Mutating a minibinder against MraZ

The target is the bacterial transcriptional regulator MraZ.

Target sequence: MGSVTGTYEHSIDAKGRLFIPAKLREELGDTFYLAMGVDTCLAIYPQESWDRFTEKFASLPVSKSKDMRSLFANAVKCVPDSQGRIVIPQRLRTYADLEKDVVIIGVHNRAEIWSAARWNSEEEEMTPEKMAALMDSLGM

Starting binder sequence: SFSEDDRMRILLAEYRGALEESQRLGDEEAVELYRAAFRLMRMLPDPGQQMAVLRRALEKVERARQ

Modelled complex:
């Protein structure tokens, strides 16, 4: 299982479909899950790792799995069509404030889908100075 | 037992919940920290370091509230 990398700019069409780059699909596989991500984004997880994790989740105490229940309840299995597109359900588009323009990024063992406006705005805010200060404040 | 990928997935779900709770509470400082730490973690090359950043952010907010 390789590393998921890169930054890709694409658009959601009128039917809510988004092209997933072939380079990302090489690492994510032919089937993957689309779920709520952190901070108003969506996450994409490879099917094999997701299915294995789901089997383990069945043994988790209910009280410790509240956040995981929300994650599973809103996750969608995706199989890209012959054009490499997936349908992003309206609920997930609303959750992540997705409009037409999006940015897809690879993050080691998953991908993330962001509103292009949010991604560009927040990328401009994270300077080297802020990174260093944050690392220090976390004792890193 | 859970793999490193499983632990990351659990942590991310918990982190999302913590961020959403801080938003509901109007805790702007916590929200800013959680967002910044999430962006920082993606710049780190190692999943262990990525998880450490998120855990330390959670701990910092928890200590500040207690």
């Amino acid at each position: 299982m390789g590393s998921v990398t890169g930054t890709y700019e694409h658009s959601i069409d009128a039917k809510g479909r988004l092209f997933i780059p072939a380079k990302l699909r090489e690492e994510l596989g032919d089937t993957f899950y689309l779920a709520m991500g952190v901070d108003t984004c969506l996450a994409i997880y490879p099917q094999e790792s997701w299915d294995r994790f789901t089997e383990k989740f069945a043994s988790l105490p209910v009280s410790k799995s509240k956040d995981m229940r929300s994650l599973f309840a809103n996750a969608v299995k995706c199989v890209p069509d012959s054009q490499g597109r997936i349908v992003i359900p309206q609920r997930l588009r609303t959750y992540a404030d997705l409009e037409k323009d999006v940015v897809i990024i690879g993050v080691h063992n998953r991908a993330e889908i962001w509103s292009a406006a949010r991604w560009n705005s927040e990328e401009e805010e994270m300077t080297p100075e802020k990174m260093a200060a944050l690392m220090d404040s976390l004792g890193m | 037992s859970f793999s490193e990928d499983d632990r990351m997935r659990i942590l991310l779900a918990e982190y999302r919940g913590a961020l959403e709770e801080s938003q509901r509470l109007g805790d702007e400082e916590a929200v800013e920290l959680y967002r910044a730490a999430f962006r920082l973690m993606r710049m780190l090359p190692d999943p262990g370091q990525q998880m450490a950043v998120l855990r330390r952010a959670l701990e910092k907010v928890e200590r500040a509230r207690q």

All structures and effects on binding here are computed, not measured, and reflect how a prediction model judges each interface.

1. The first candidate adds L12F and E20Q to the starting design, our initial reference. Binder Leu12 rests against target Val38, while Glu20 only grazes target Tyr95. The pair is predicted to be neutral and is not kept. Phe12 reaches target Arg110 as well as Val38, but the wider contact brings no evident benefit.

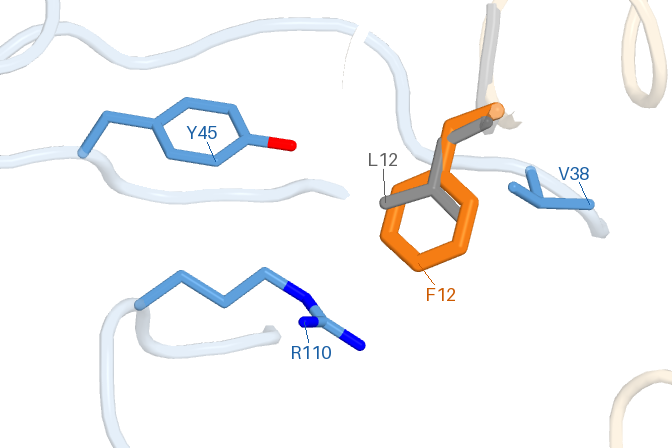
L12F near target Val38, Tyr45 and Arg110, with the old side chain gray, the new one orange and target residues blue. Only one of the repeated predictions is pictured each time, with dashes for its possible hydrogen bonds; some don't hold up in repeat predictions, and the text doesn't count them.

2. A36L enlarges an alanine in binder helix 2 that brushes target Met126 and Leu134. The candidate scores about level with the reference, which stays. Leu36 meets target Met126 more fully, but extra hydrophobic bulk seems to matter little here.

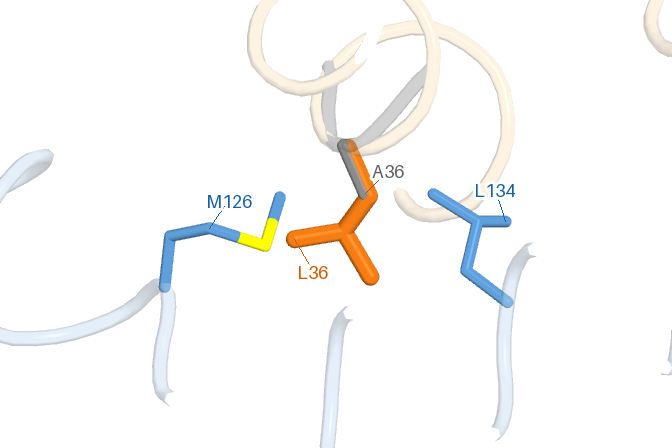
A36L beside target Met126 and Leu134.

3. R9I replaces a helix 1 arginine that lies against target Tyr45 and Phe53 and hydrogen-bonds to Ser49. By the model, this candidate is more likely to bind, and it becomes the reference. Ile9 gives up the hydrogen bond but keeps both aromatic neighbors. This largely nonpolar site probably suits a hydrocarbon better than a charged group, which is costly to remove from water.

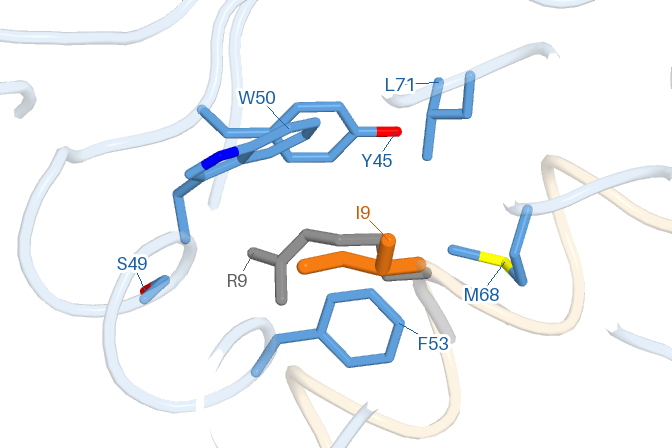
R9I among target Tyr45, Ser49, Trp50 and Phe53.

4. R42K comes with Q50H. Binder Arg42, in helix 2, touches target Val107 and Trp119 and forms a salt bridge with Glu112; Gln50, in helix 3, hydrogen-bonds to target His108. The pair is predicted to be beneficial, and both are carried forward. Lys42 keeps target Val107 and the salt bridge, while His50 has no stable partner. Binder Leu44 now meets target Met135. These contacts do not clearly explain the gain, and neither mutation can be credited alone.

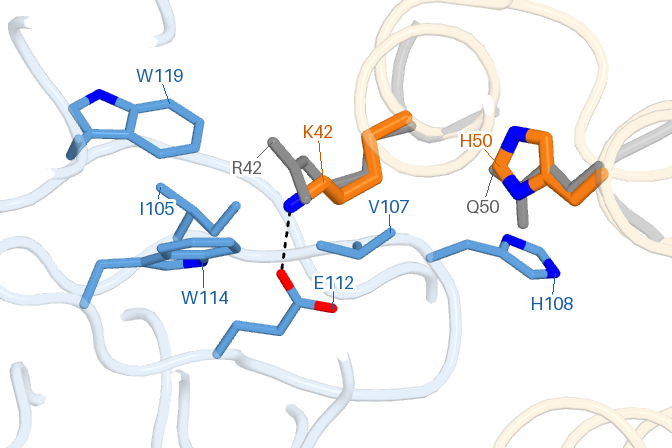
R42K and Q50H with target Val107, His108, Glu112 and Trp119.

5. E14A and K60Q remove two binder charges. Glu14 forms a salt bridge with target Lys64, and Lys60 skims target Ser137 and Leu138. The predicted effect is neutral, so the reference stands. Ala14 and Gln60 make only glancing contacts, suggesting that the lost bridge is dispensable.

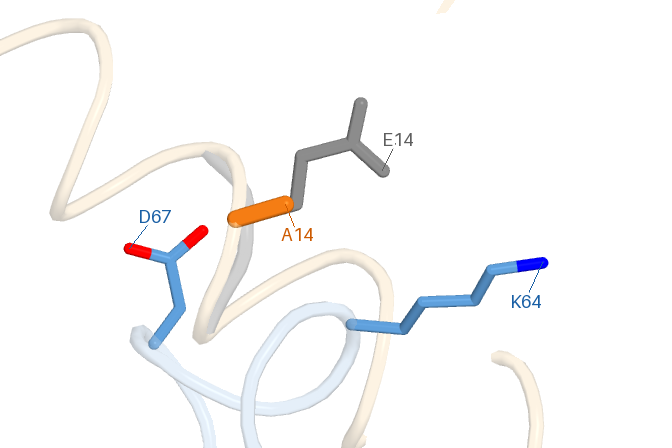
E14A near target Lys64 and Asp67.

6. F2Y and L12K come next. Binder Phe2, in the opening loop, touches target Lys56 and Leu60, while Leu12 touches target Val38 and Arg110. The candidate scores far below the reference and is dropped. Tyr2 keeps its neighbors and adds a hydrogen bond to the target Lys56 backbone, but Lys12 puts a positive charge beside target Arg110. Repulsion is a plausible cause, though neither mutation is tested alone.

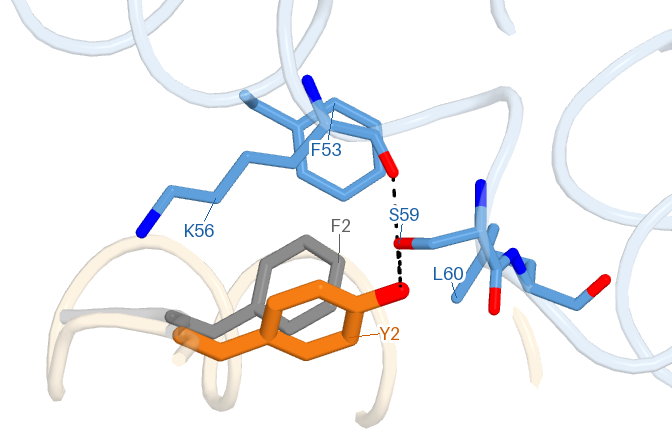
F2Y beside target Phe53, Lys56 and Leu60.

7. R35Q is paired with A52V. Binder Arg35, in helix 2, forms a salt bridge with target Asp39 while lying near target Arg118; Ala52, in helix 3, hardly reaches target Met140. The model finds this candidate far less likely to bind, and it is set aside. The binder cannot be placed reliably, so its new contacts are unknown. Losing the salt bridge may be responsible, although the bulkier valine could contribute.

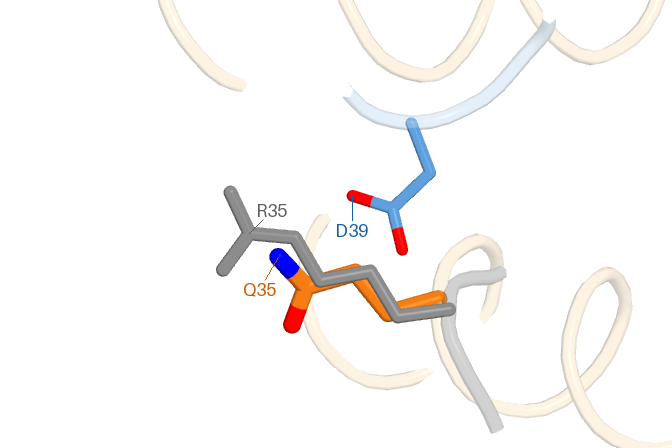
R35Q near target Asp39, with the variant laid onto the reference pose.

8. K42E reverses the charge of the binder lysine that touches target Val107 and pairs with Glu112. It is predicted to be strongly deleterious, so Lys42 stays. Glu42 makes no lasting contact, and the binder shifts, losing some helix 1 contacts too. Repulsion from target Glu112 is the likely reason.

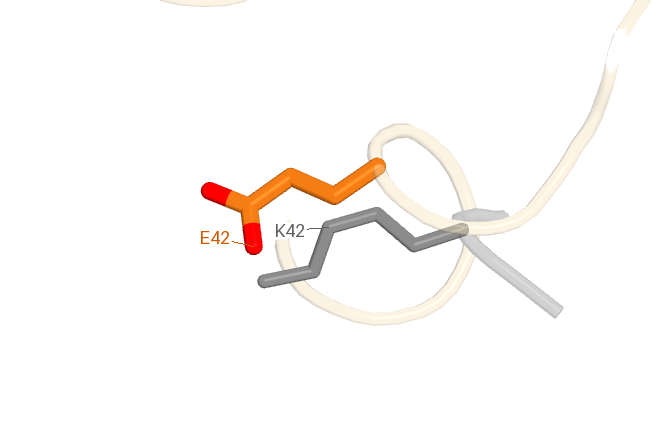
K42E, with the old binder laid onto the new pose and no target residue close enough to draw.

9. F38L and R39M alter neighbors in helix 2. Binder Phe38 sits against target Val38 and Trp114, and Arg39 forms a salt bridge with target Glu122. Scoring far below the reference, the candidate is discarded. The binder docks differently, with Leu38 lacking a steady partner and Met39 meeting target Met140. The aromatic ring may be needed to seat helix 2, but this pair alone cannot show that.

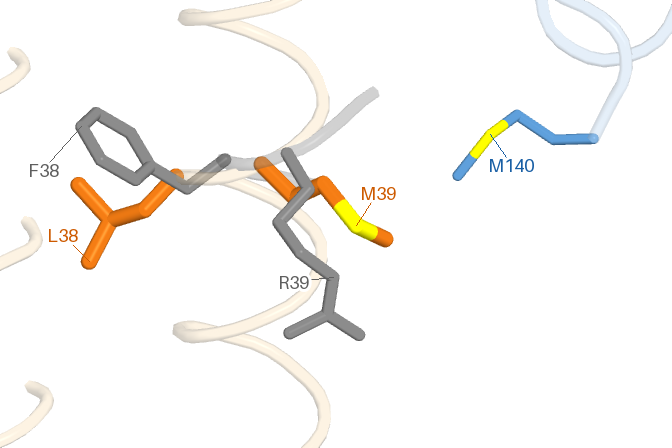
F38L and R39M with target Met140, the old binder laid onto the new pose.

10. L19N puts a polar amide in place of a helix 1 leucine that leans on target Asp39. The candidate is far less likely to bind, by the model, and Leu19 is retained. No dependable bound arrangement emerges. Leucine may shelter the nearby salt bridge or support the helix, which asparagine favors less.

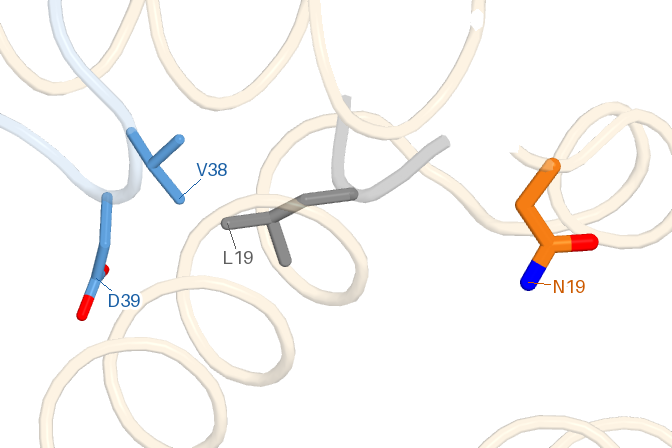
L19N near target Val38 and Asp39, with the variant laid onto the reference pose.

11. L19R changes the same leucine beside target Asp39, while L33F enlarges a helix 2 residue just within reach of target Leu134 and Leu138. Together they are predicted to be strongly deleterious, and neither is kept. Arg19 gains a salt bridge to target Asp39 and Phe33 settles against both leucines, although binder Leu44 loses target Met135. The contacts do not explain so large a drop.

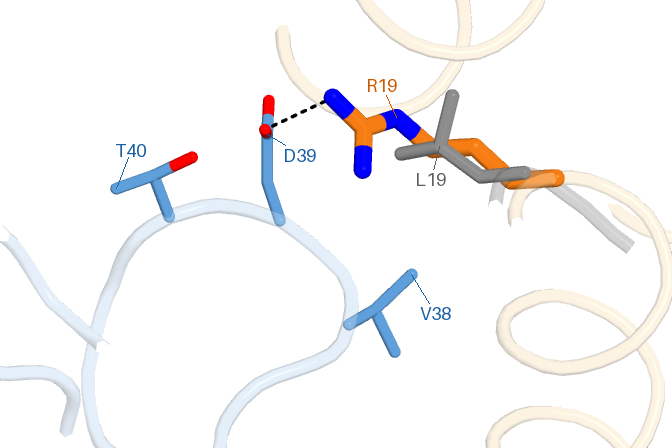
L19R beside target Val38, Asp39 and Thr40.

12. I9L is combined with R39M. Binder Ile9 touches target Tyr45 and Phe53, and Arg39 pairs with target Glu122. This candidate scores above the reference and replaces it. Leu9 additionally reaches target Trp50, Met68 and Leu71, while Met39 lies along target Trp119, Glu122 and Met126. Better nonpolar fit probably helps, at either site or both. Since Met39 is tolerated here, F38L looks the likelier problem in candidate 9.

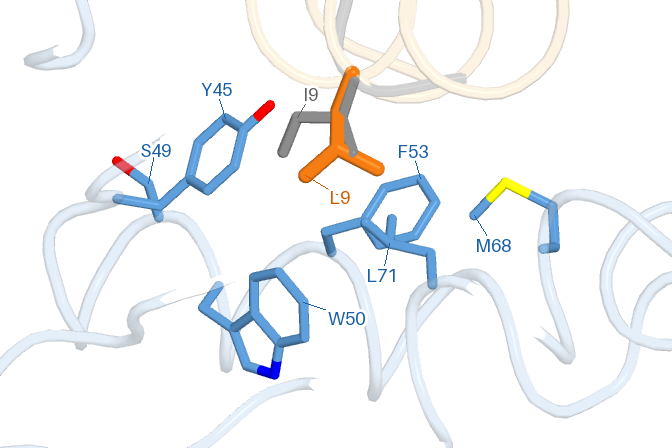
I9L among target Tyr45, Trp50, Phe53, Met68 and Leu71.

13. A13S adds a hydroxyl to a helix 1 alanine touching target Asp67. By the model, binding is about as likely as before, and the reference is unchanged. Ser13 hydrogen-bonds to that aspartate's backbone, perhaps only repaying the cost of taking the hydroxyl out of water.

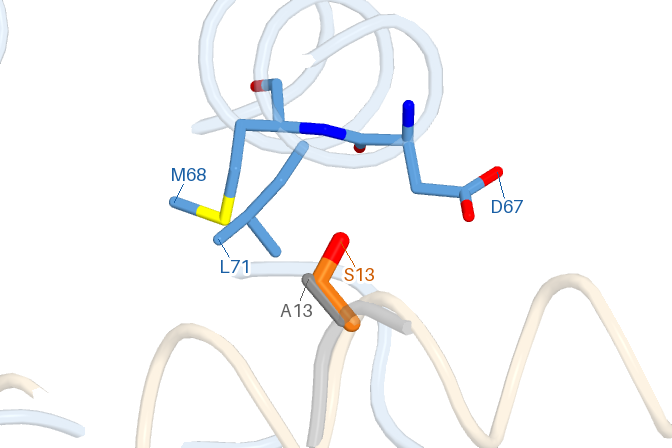
A13S near target Asp67, Met68 and Leu71.

14. D6G and R35V each replace a salt-bridging residue. Binder Asp6 pairs with target Lys56 and touches Phe53, while binder Arg35 pairs with target Asp39. The candidate scores far below the reference and is dropped. The model cannot settle on a placement. Both lost bridges could matter, and glycine may also loosen helix 1.

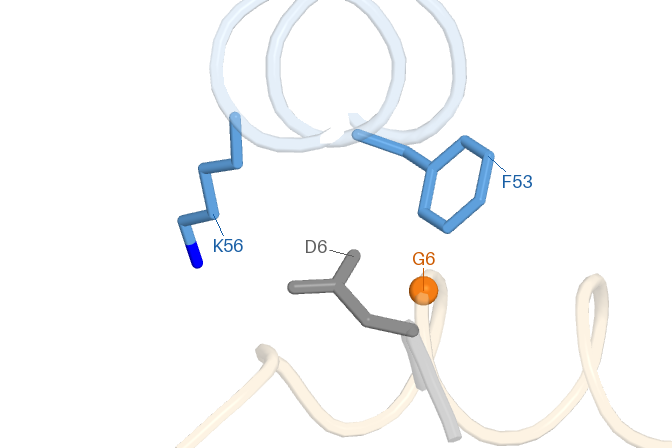
D6G near target Phe53 and Lys56, with the variant laid onto the reference pose.

15. D5K and R56Q affect helices 1 and 3. Binder Asp5 hydrogen-bonds to target Asn109; Arg56 hydrogen-bonds to the backbone of target Leu138 and Gly139 and touches Met140. The pair is predicted to be highly deleterious and is not carried forward. The modelled complex is too uncertain to read, but disrupting either set of hydrogen bonds could account for the result.

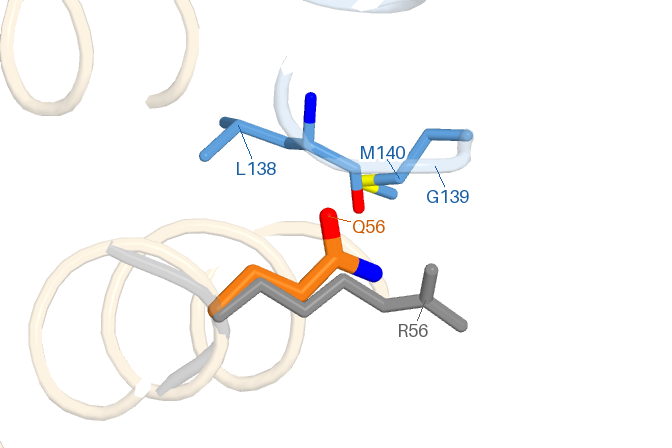
R56Q near target Leu138, Gly139 and Met140, with the variant laid onto the reference pose.

16. M39Q and K42R both lie in helix 2. Binder Met39 touches target Trp119, Glu122 and Met126; Lys42 pairs with target Glu112 amid Ile105, Val107, Trp114 and Trp119. The candidate scores below the reference, which stands. Gln39 hydrogen-bonds to the target Glu122 backbone but loses Trp119. Arg42 switches its bridge to target Glu122, leaving Ile105 and Val107. The new polar contacts seem not to make up for the lost nonpolar ones.

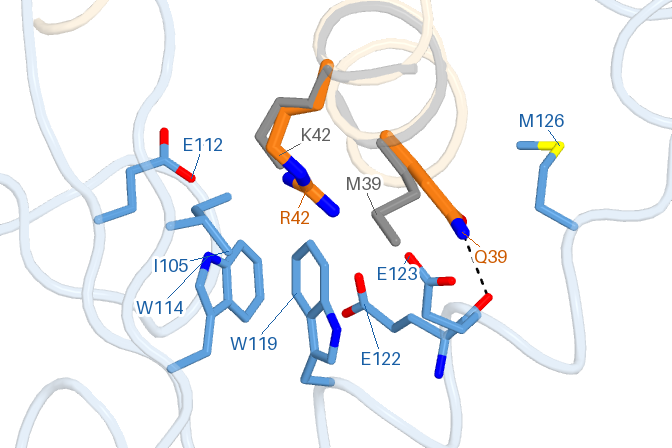
K42R and M39Q with target Glu112, Trp114, Trp119, Glu122 and Met126.

The best design overall is candidate 12, which differs from the start by R9L, R39M, R42K and Q50H. By the model, it is far more likely to bind than the starting design, and its interface is predicted with confidence.

Final binder sequence: SFSEDDRMLILLAEYRGALEESQRLGDEEAVELYRAAFMLMKMLPDPGQHMAVLRRALEKVERARQ

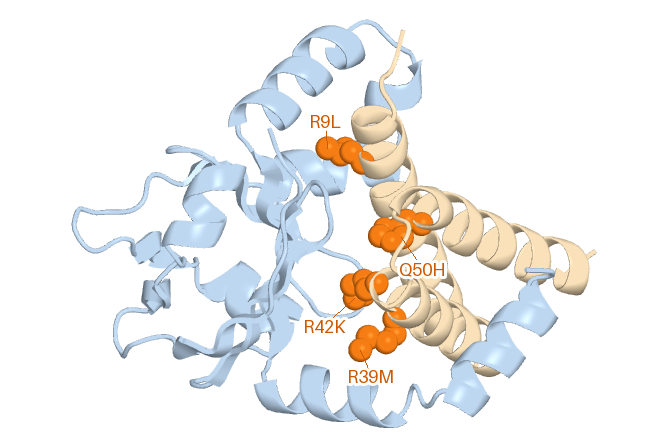
The final complex, with the target pale blue, the binder pale orange and side chains that differ from the start as orange spheres.

Against MraZ, the predictions favor a nonpolar residue such as leucine at binder position 9, filling the target pocket around Tyr45, Trp50 and Phe53. They favor a positive charge at position 42, lysine in the best design, facing target Glu112, and they accommodate methionine at 39. They also favor keeping binder Leu19 and, on the weaker evidence of paired mutations, aromatic Phe38, nonpolar Leu12 and the charged residues Asp5, Asp6, Arg35 and Arg56.

The predictions argue against an acid at binder position 42, a polar replacement at 19 and probably a positive charge at 12. Extra bulk at 12 or 36 and an extra hydrogen bond at 13 bring no predicted gain, so an added contact is not by itself a reason to keep a mutation.